Client: A phenylalanine on a loop of the target, a nucleotide kinase from Elizabethkingia, presents its ring to my 66-residue minibinder.

The target sequence: MKKHLLIHGDLRSGKSLLIKNLLNNRTVFKIYCKDPFILSTNFLWSYGAEEKQVLHFEDVNKSIDPREFILYTGFIPVDTQGHKIFTINPRLIIEYSNEIEIPNEHSFIRMFHVVNTNTISYREIISLIHKWNEYTWNK

The starting binder: NAAEEFERLKEAFLKALDNQDLEALKELRKEFVRLAERVFKENGIKSKRSAEELFEGIDEIIKDLE

A model of the two together, with the target as the first chain:
């Protein structure tokens, strides 16, 4: 399974339940992405994400090009109260608010496992959760 | 400011992807690193990892195009 997840699908298609299961027993830093420009700001001034296993981009607007998230697949500097800085290498969960068109570029496809909650079967969900939990998690 | 510069570089990155422009991608990687280094310096941010490591995802694209 690829390291990062992009999850898209319509409201009430089961995204929230899937993500709840993926985040279970994980340390998570959430980024709320309702503004198309917030991603650039969070990239350069990411704070509070120290020692997190998952970086969860929540509620991403369909106008945001998924290829932007390639820029976040490296290490991310974080600042905490007291000005300690960690560079972390979390797994990304990119959660789009809606179903979107997925880029057909090899560089994006190789980095992101894409899940369409409008079409995914129950069997596929179970397999995804199992593979996600088998990953050797960096701390 | 740094946020405006990042948005400009991001737009150029997406355009370089659309055009499969290898030389533009190589230059953009350097520009992103310089911007990150400037932001780290101006804000007193000290990282255990280099600014180069922030943009390893661009390196994978460059490898695919070479």
């Amino acid at each position: 399974m690829k390291k990062h997840l992009l999850i898209h699908g319509d409201l009430r298609s089961g995204k929230s339940l899937l993500i709840k299961n993926l985040l279970n027993n994980r340390t998570v830093f959430k980024i709320y992405c309702k503004d198309p420009f917030i991603l650039s700001t969070n990239f350069l001034w990411s704070y509070g994400a120290e020692e997190k296993q998952v970086l969860h981009f929540e509620d991403v607007n369909k106008s945001i090009d998924p290829r932007e998230f390639i820029l976040y697949t490296g290490f991310i500097p974080v600042d905490t109260q007291g000005h300690k800085i960690f560079t972390i290498n979390p797994r990304l969960i990119i959660e789009y608010s809606n179903e979107i068109e997925i880029p057909n570029e090899h560089s994006f496809i190789r980095m992101f496992h894409v899940v369409n909650t409008n079409t995914i079967s129950y069997r596929e969900i179970i397999s995804l959760i199992h593979k996600w939990n088998e990953y050797t998690w960096n701390k | 400011n740094a946020a405006e510069e990042f948005e400009r570089l991001k737009e150029a990155f997406l355009k370089a992807l659309d055009n499969q422009d290898l030389e533009a991608l190589k230059e953009l990687r350097k520009e992103f690193v310089r911007l990150a280094e400037r932001v780290f310096k101006e804000n007193g941010i000290k990282s255990k990892r280099s600014a180069e490591e922030l943009f390893e995802g661009i390196d994978e694209i460059i490898k695919d195009l070479e």

How do they meet?

Consultant: That ring is Phe75, which lies against the binder's third helix and the loop before it. Nearby, target Leu71 meets all three binder helices, while target Arg67, Glu68 and Arg110 form salt bridges. Every structure and binding change here is computed by a model, not measured. Each variant is compared with the incumbent, the best design so far.

Client: What does E7Q+D18G+E53T do to the binder?

Consultant: It is predicted to be damaging. The binder loses Glu7's hydrogen bond to target Ser40, Asp18's salt bridge to target Arg67, and Glu53's packing on target Phe75. Glycine also tends to destabilize helices. The pose shifts, and no single loss can be blamed.

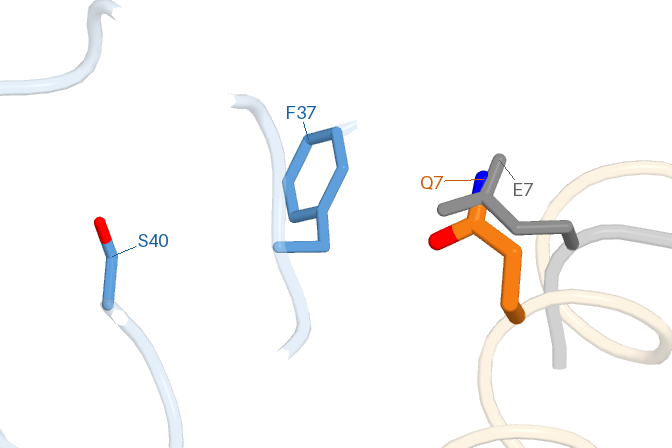
E7Q beside target Phe37 and Ser40, with the old side chain gray, the new one orange and target residues blue. Here and below, any dashes link polar atoms that lie close in one sampled model; the discussion ignores those that don't recur across predictions.

Client: And V39I+E56L+I61L?

Consultant: These are predicted to be tolerated, with no real change, so the incumbent stays. In helix 3, Leu56 packs on target Phe75, which glutamate only grazed, and Leu61 keeps isoleucine's contacts with target Ile70 and Ser107. In helix 2, Ile39 loses valine's contact with target Leu44. Gains and losses may cancel.

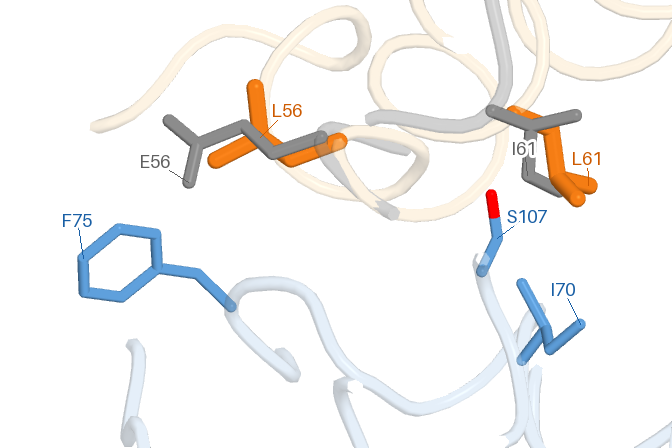
I61L and E56L with target Ile70, Phe75 and Ser107.

Client: What about E53F+I58M?

Consultant: Again the pair is predicted to be tolerated, without displacing the incumbent. Phe53 lies on target Phe75 as glutamate did, and Met58 replaces isoleucine on target Leu71. Binder Leu54 loses its contact with Phe75, so the new ring may merely trade one contact for another.

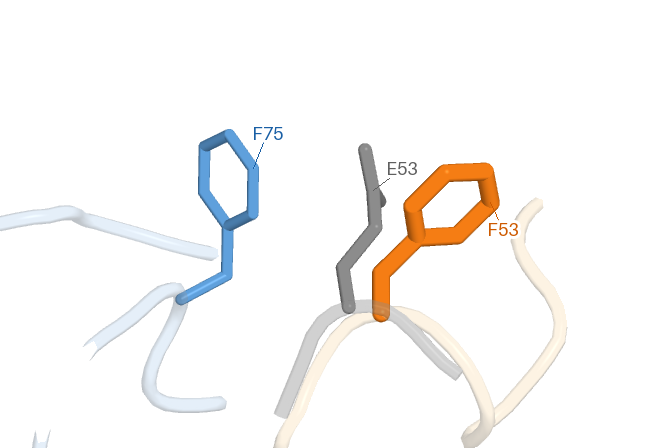
E53F next to target Phe75.

Client: How does F13L+L35F fare?

Consultant: The combination is predicted to be damaging. Binder Phe13, in helix 1, covers target Ile70 and Leu71, whereas the smaller leucine reaches only Leu71. Neither residue at 35 makes a lasting contact, and binder Phe6 and Phe55 come off target Phe43. Poorer hydrophobic coverage is a plausible cause.

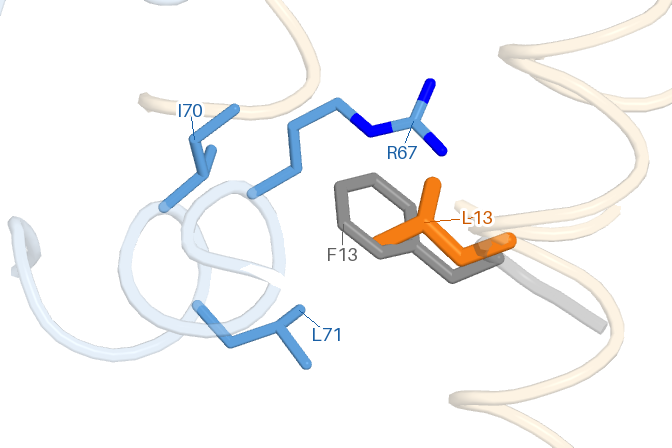
F13L with target Arg67, Ile70 and Leu71.

Client: What happens with K10Y+E53K?

Consultant: It is predicted to be severely damaging, leaving no reliable binding arrangement. Binder Lys10 lays its carbon chain on target Leu71 and pairs its charge with target Glu68, a salt bridge tyrosine cannot make. Position 53 reverses charge beside target Phe75, so either mutation could be responsible.

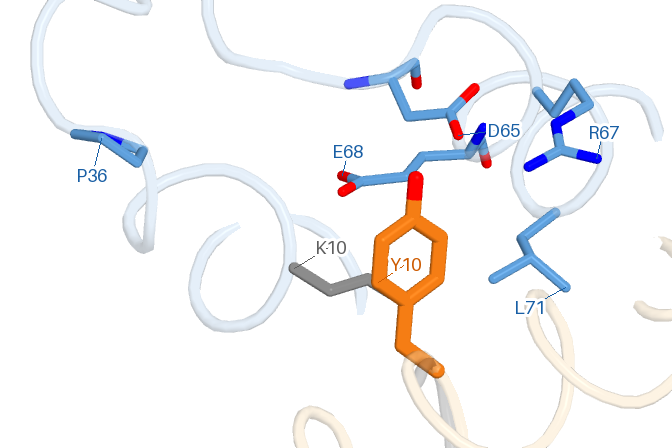
K10Y, laid onto the earlier design's pose, with target Pro36, Asp65, Arg67, Glu68 and Leu71.

Client: And F32S+L54S+F55Y?

Consultant: This too is predicted to be severely damaging, and the binder's placement becomes uncertain. Binder Phe32 rests on target Leu71, Leu54 on target Phe43 and the Phe75 to Pro77 stretch, and Phe55 on target Phe43. The serines remove much nonpolar surface, while tyrosine adds a hydroxyl that may be hard to accommodate.

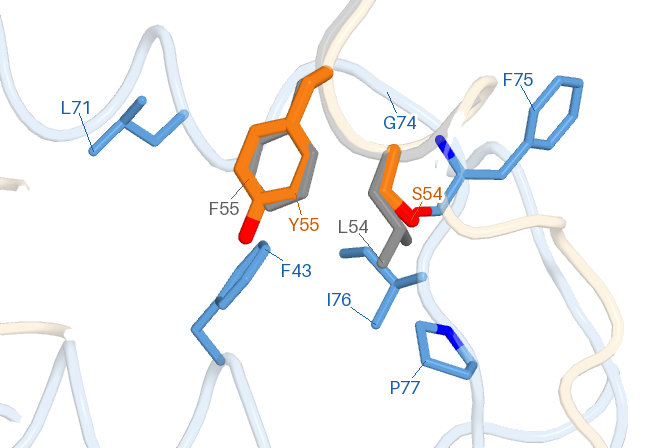
L54S and F55Y, laid onto the earlier design's pose, with target Phe43, Leu71 and Gly74 to Pro77.

Client: What of A3D+L17Q+F55A?

Consultant: These are predicted to be very damaging, with no dependable pose. Binder Ala3 only brushes the target, but Leu17 packs along target Arg67 and Phe55 against target Phe43. Making one hydrophobic residue polar and truncating the other probably costs packing, perhaps within the binder too.

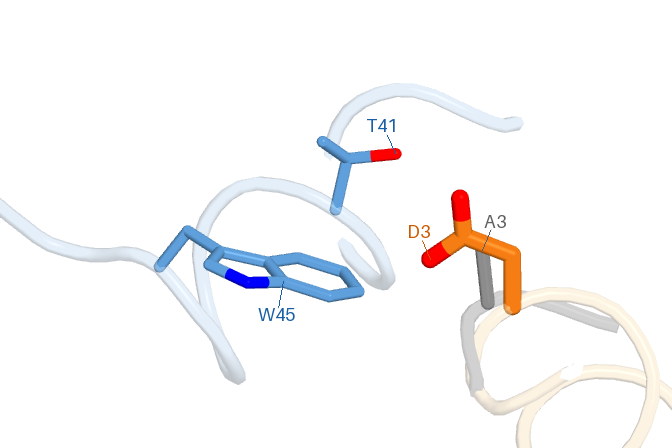
A3D, laid onto the earlier design's pose, near target Thr41 and Trp45.

Client: How about F13M+E53Q?

Consultant: The pair is predicted to be severely damaging, and no convincing complex emerges. Flexible methionine replaces the ring covering target Ile70 and Leu71, and glutamine neutralizes the residue on target Phe75. Alongside the F13L variant, this suggests the ring matters, though neither isolates it.

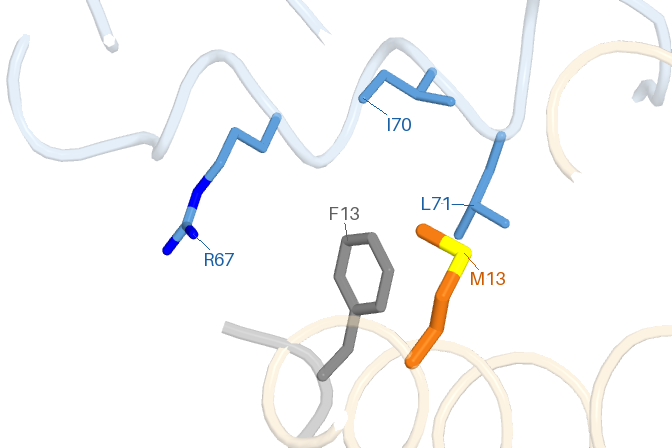
F13M with target Arg67, Ile70 and Leu71.

Client: What does L22V+F40R+L54Q do?

Consultant: It is predicted to be advantageous and becomes the incumbent. Binder position 22 stays off the interface. Arg40 gives up phenylalanine's packing on target Pro77 and only skims target Phe75. Gln54 keeps Phe75 but drops leucine's other contacts. Polar side chains might suit a partly exposed edge, but the contacts don't explain the gain.

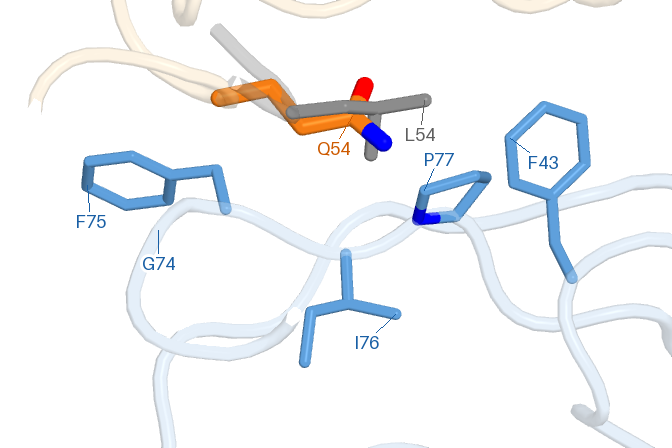
L54Q with target Phe43 and Gly74 to Pro77.

Client: From there, L14P+L35A+I45R?

Consultant: That is predicted to be severely damaging, with no trustworthy pose. Binder Leu14 packs on target Asp65 and Arg67, and proline there probably disrupts helix 1. Arginine puts a charge where the loop residue Ile45 meets nonpolar target Pro77 and Ile85. Ala35 shrinks a residue with no lasting target contact.

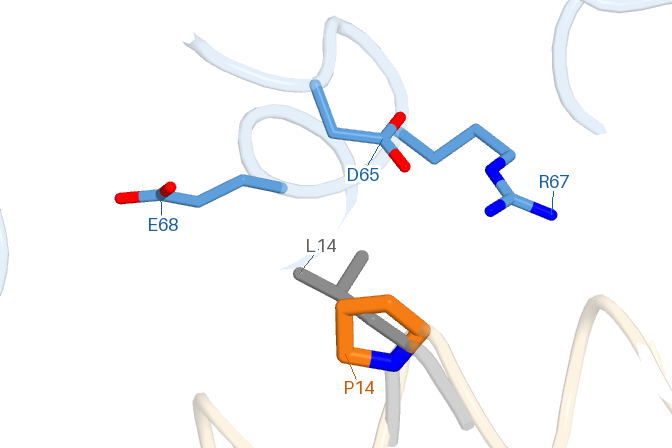
L14P, laid onto the earlier design's pose, with target Asp65, Arg67 and Glu68.

Client: And Q20Y+R49K+Q54R?

Consultant: Together they are predicted to be strongly damaging. Binder Arg49 and Gln54 both pack on target Phe75, but Lys49 moves to target Thr87 and Arg54 to target Pro77. Position 20 stays clear of the target, so leaving Phe75 is a reasonable suspect.

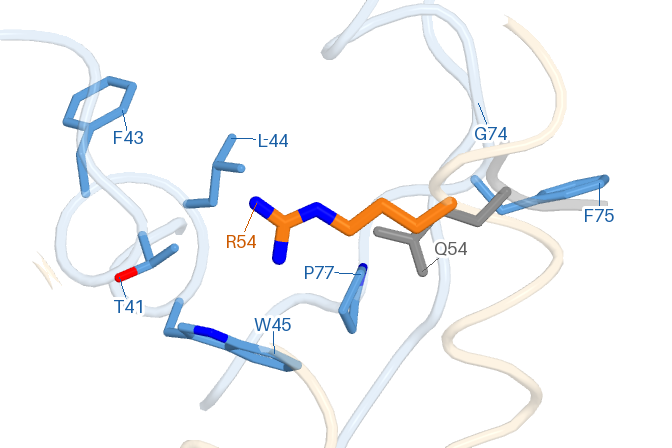
Q54R with target Thr41, Phe43, Leu44, Trp45, Gly74, Phe75 and Pro77.

Client: What about N43L+R49E+F55L?

Consultant: This variant is predicted to be strongly damaging, and its pose shifts. Binder Glu49 loses arginine's packing on target Phe75. Leu43 only grazes target Val78 and Gly82, and Leu55 only grazes Phe75, so little appears to compensate.

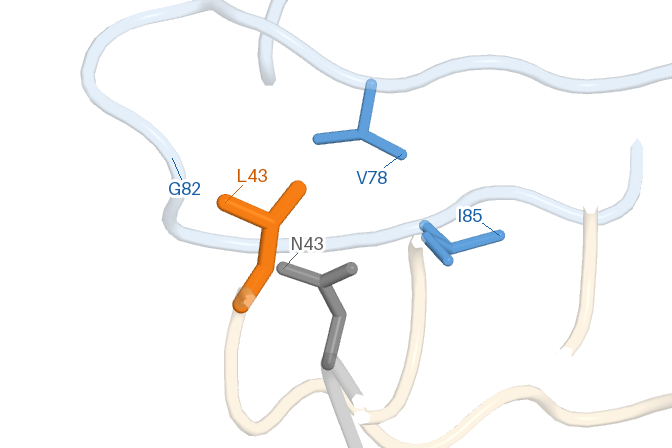
N43L near target Val78, Gly82 and Ile85.

Client: How does A3Y+L14Q+E60L come out?

Consultant: It is predicted to be severely damaging, with the binder no longer placed reliably. Tyrosine adds bulk where binder Ala3 sits against target Thr41. Glutamine replaces the leucine on target Asp65 and Arg67, and Leu60 removes a charge beside target Met111. Crowding, lost packing and altered charge could all contribute.

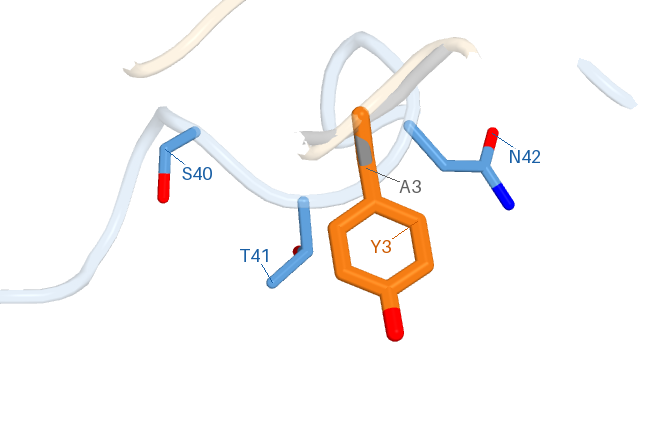
A3Y, laid onto the earlier design's pose, with target Ser40, Thr41 and Asn42.

Client: And F55L+I58M+E60Y?

Consultant: The set is predicted to be very damaging, again without a dependable pose. I58M, on target Leu71, appeared in a tolerated variant earlier, so suspicion leans toward the others. Tyr60 replaces the acid on target Met111. Binder Phe55 now only brushes Leu71, so its ring may mainly support the binder's own fold.

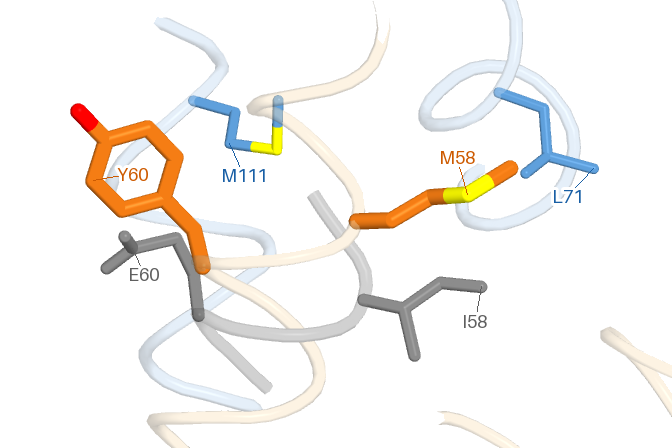
I58M and E60Y with target Leu71 and Met111.

Client: What happens with E31Q+R40M+Q54N?

Consultant: It is predicted to be damaging. Binder Asn54, one carbon shorter than glutamine, only skims target Phe75, and binder Arg49 loses that ring too. Neither Gln31 nor Met40 holds a target contact. Reach at position 54 may matter.

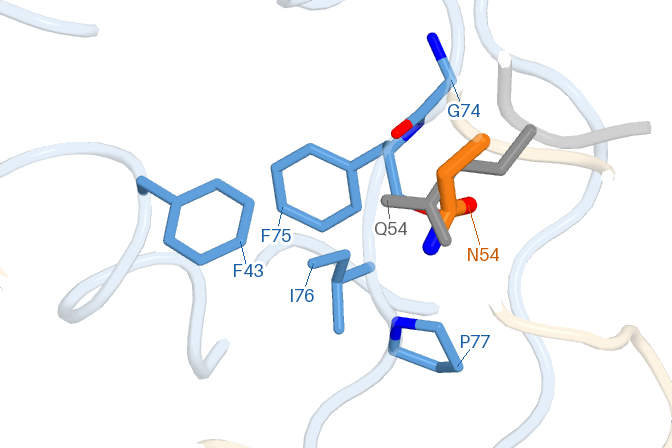
Q54N with target Phe43 and Gly74 to Pro77.

Client: And A36F+Q54N+G57A?

Consultant: These are also predicted to be damaging. Binder Phe36 gains packing on target Tyr47, and Ala57 on target Met111, yet the pose shifts and Asn54 again falls short of target Phe75. Extra contacts need not mean a better fit.

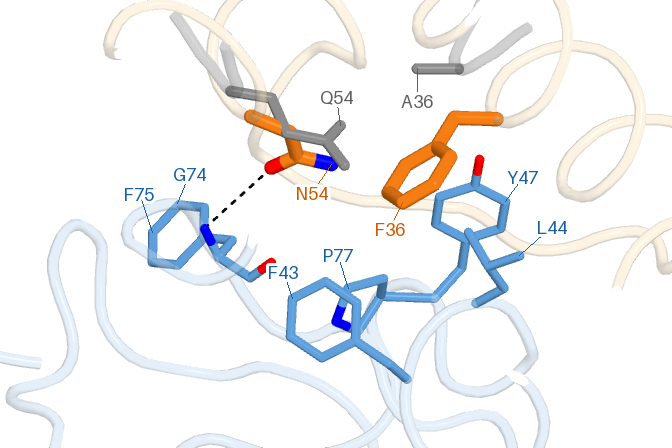
Q54N and A36F with target Phe43, Leu44, Tyr47, Gly74, Phe75 and Pro77.

Client: What of F6M+L17M+R49M?

Consultant: The three methionines are predicted to be damaging. Binder Met17 and Met49 keep target Arg67 and Phe75, respectively. But Met6 exchanges the ring's contacts with target Ser40, Phe43 and Tyr72 for Leu44, and binder Gln54 leaves Phe75. Those losses may outweigh new contacts from binder Glu53 and Glu60.

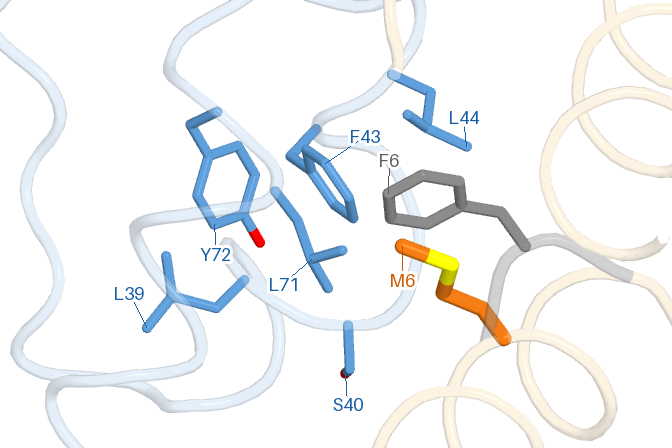
F6M with target Leu39, Ser40, Phe43, Leu44, Leu71 and Tyr72.

Client: How about R29K+E31Q?

Consultant: The pair is predicted to be advantageous and becomes the incumbent. Neither helix 2 position holds a target contact before or after, and binder Phe6 loses its packing on target Ser40. The contacts don't explain this gain; an effect on the binder's fold or net charge is possible.

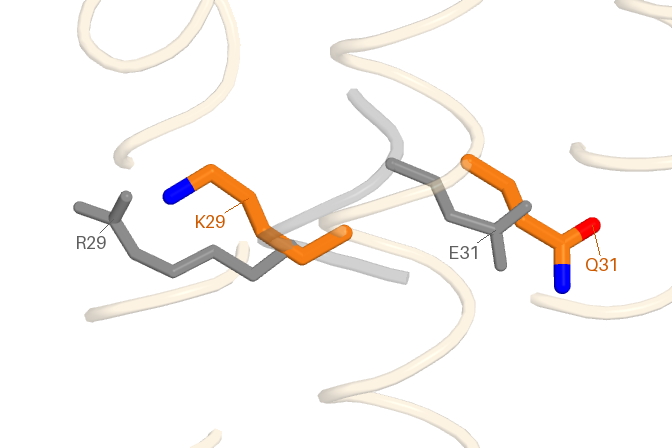
R29K and E31Q, with no target residue close enough to be drawn.

Client: Which design is best overall?

Consultant: That incumbent, carrying L22V+F40R+L54Q and R29K+E31Q. Its predicted binding is far better than the start's, and its interface is modelled with confidence.

Its sequence: NAAEEFERLKEAFLKALDNQDVEALKELKKQFVRLAERVRKENGIKSKRSAEEQFEGIDEIIKDLE

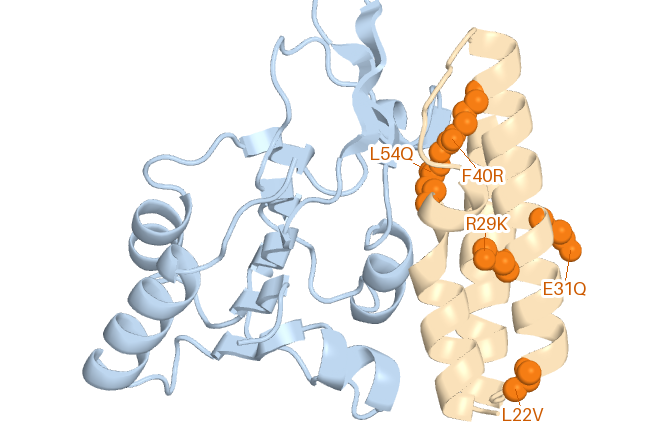
The whole final complex, target pale blue and binder pale orange, with side chains that differ from the start as orange spheres.

Client: So what does this target want from a binder?

Consultant: The predictions favor a hydrophobic center, with binder Phe13, Phe32 and Ile58 on target Leu71, Phe6 on target Phe43, and isoleucine or leucine at 61 on target Ile70. Binder Leu14 and Leu17 line target Arg67, and Ile45 meets target Trp45 and Ile85. Around target Phe75, they favor long side chains that can lie against the ring, such as binder Arg49, Glu53 and Gln54.

Complementary charges surround that center: binder Lys10 with target Glu68, Asp18 with target Arg67, and Glu60 and Asp64 with target Arg110.

The predictions argue against replacing the binder's rings at 6, 13, 32 and 55, putting proline in helix 1, shortening Gln54, or removing salt bridges. Because the mutations came in groups, each single-position preference remains an inference.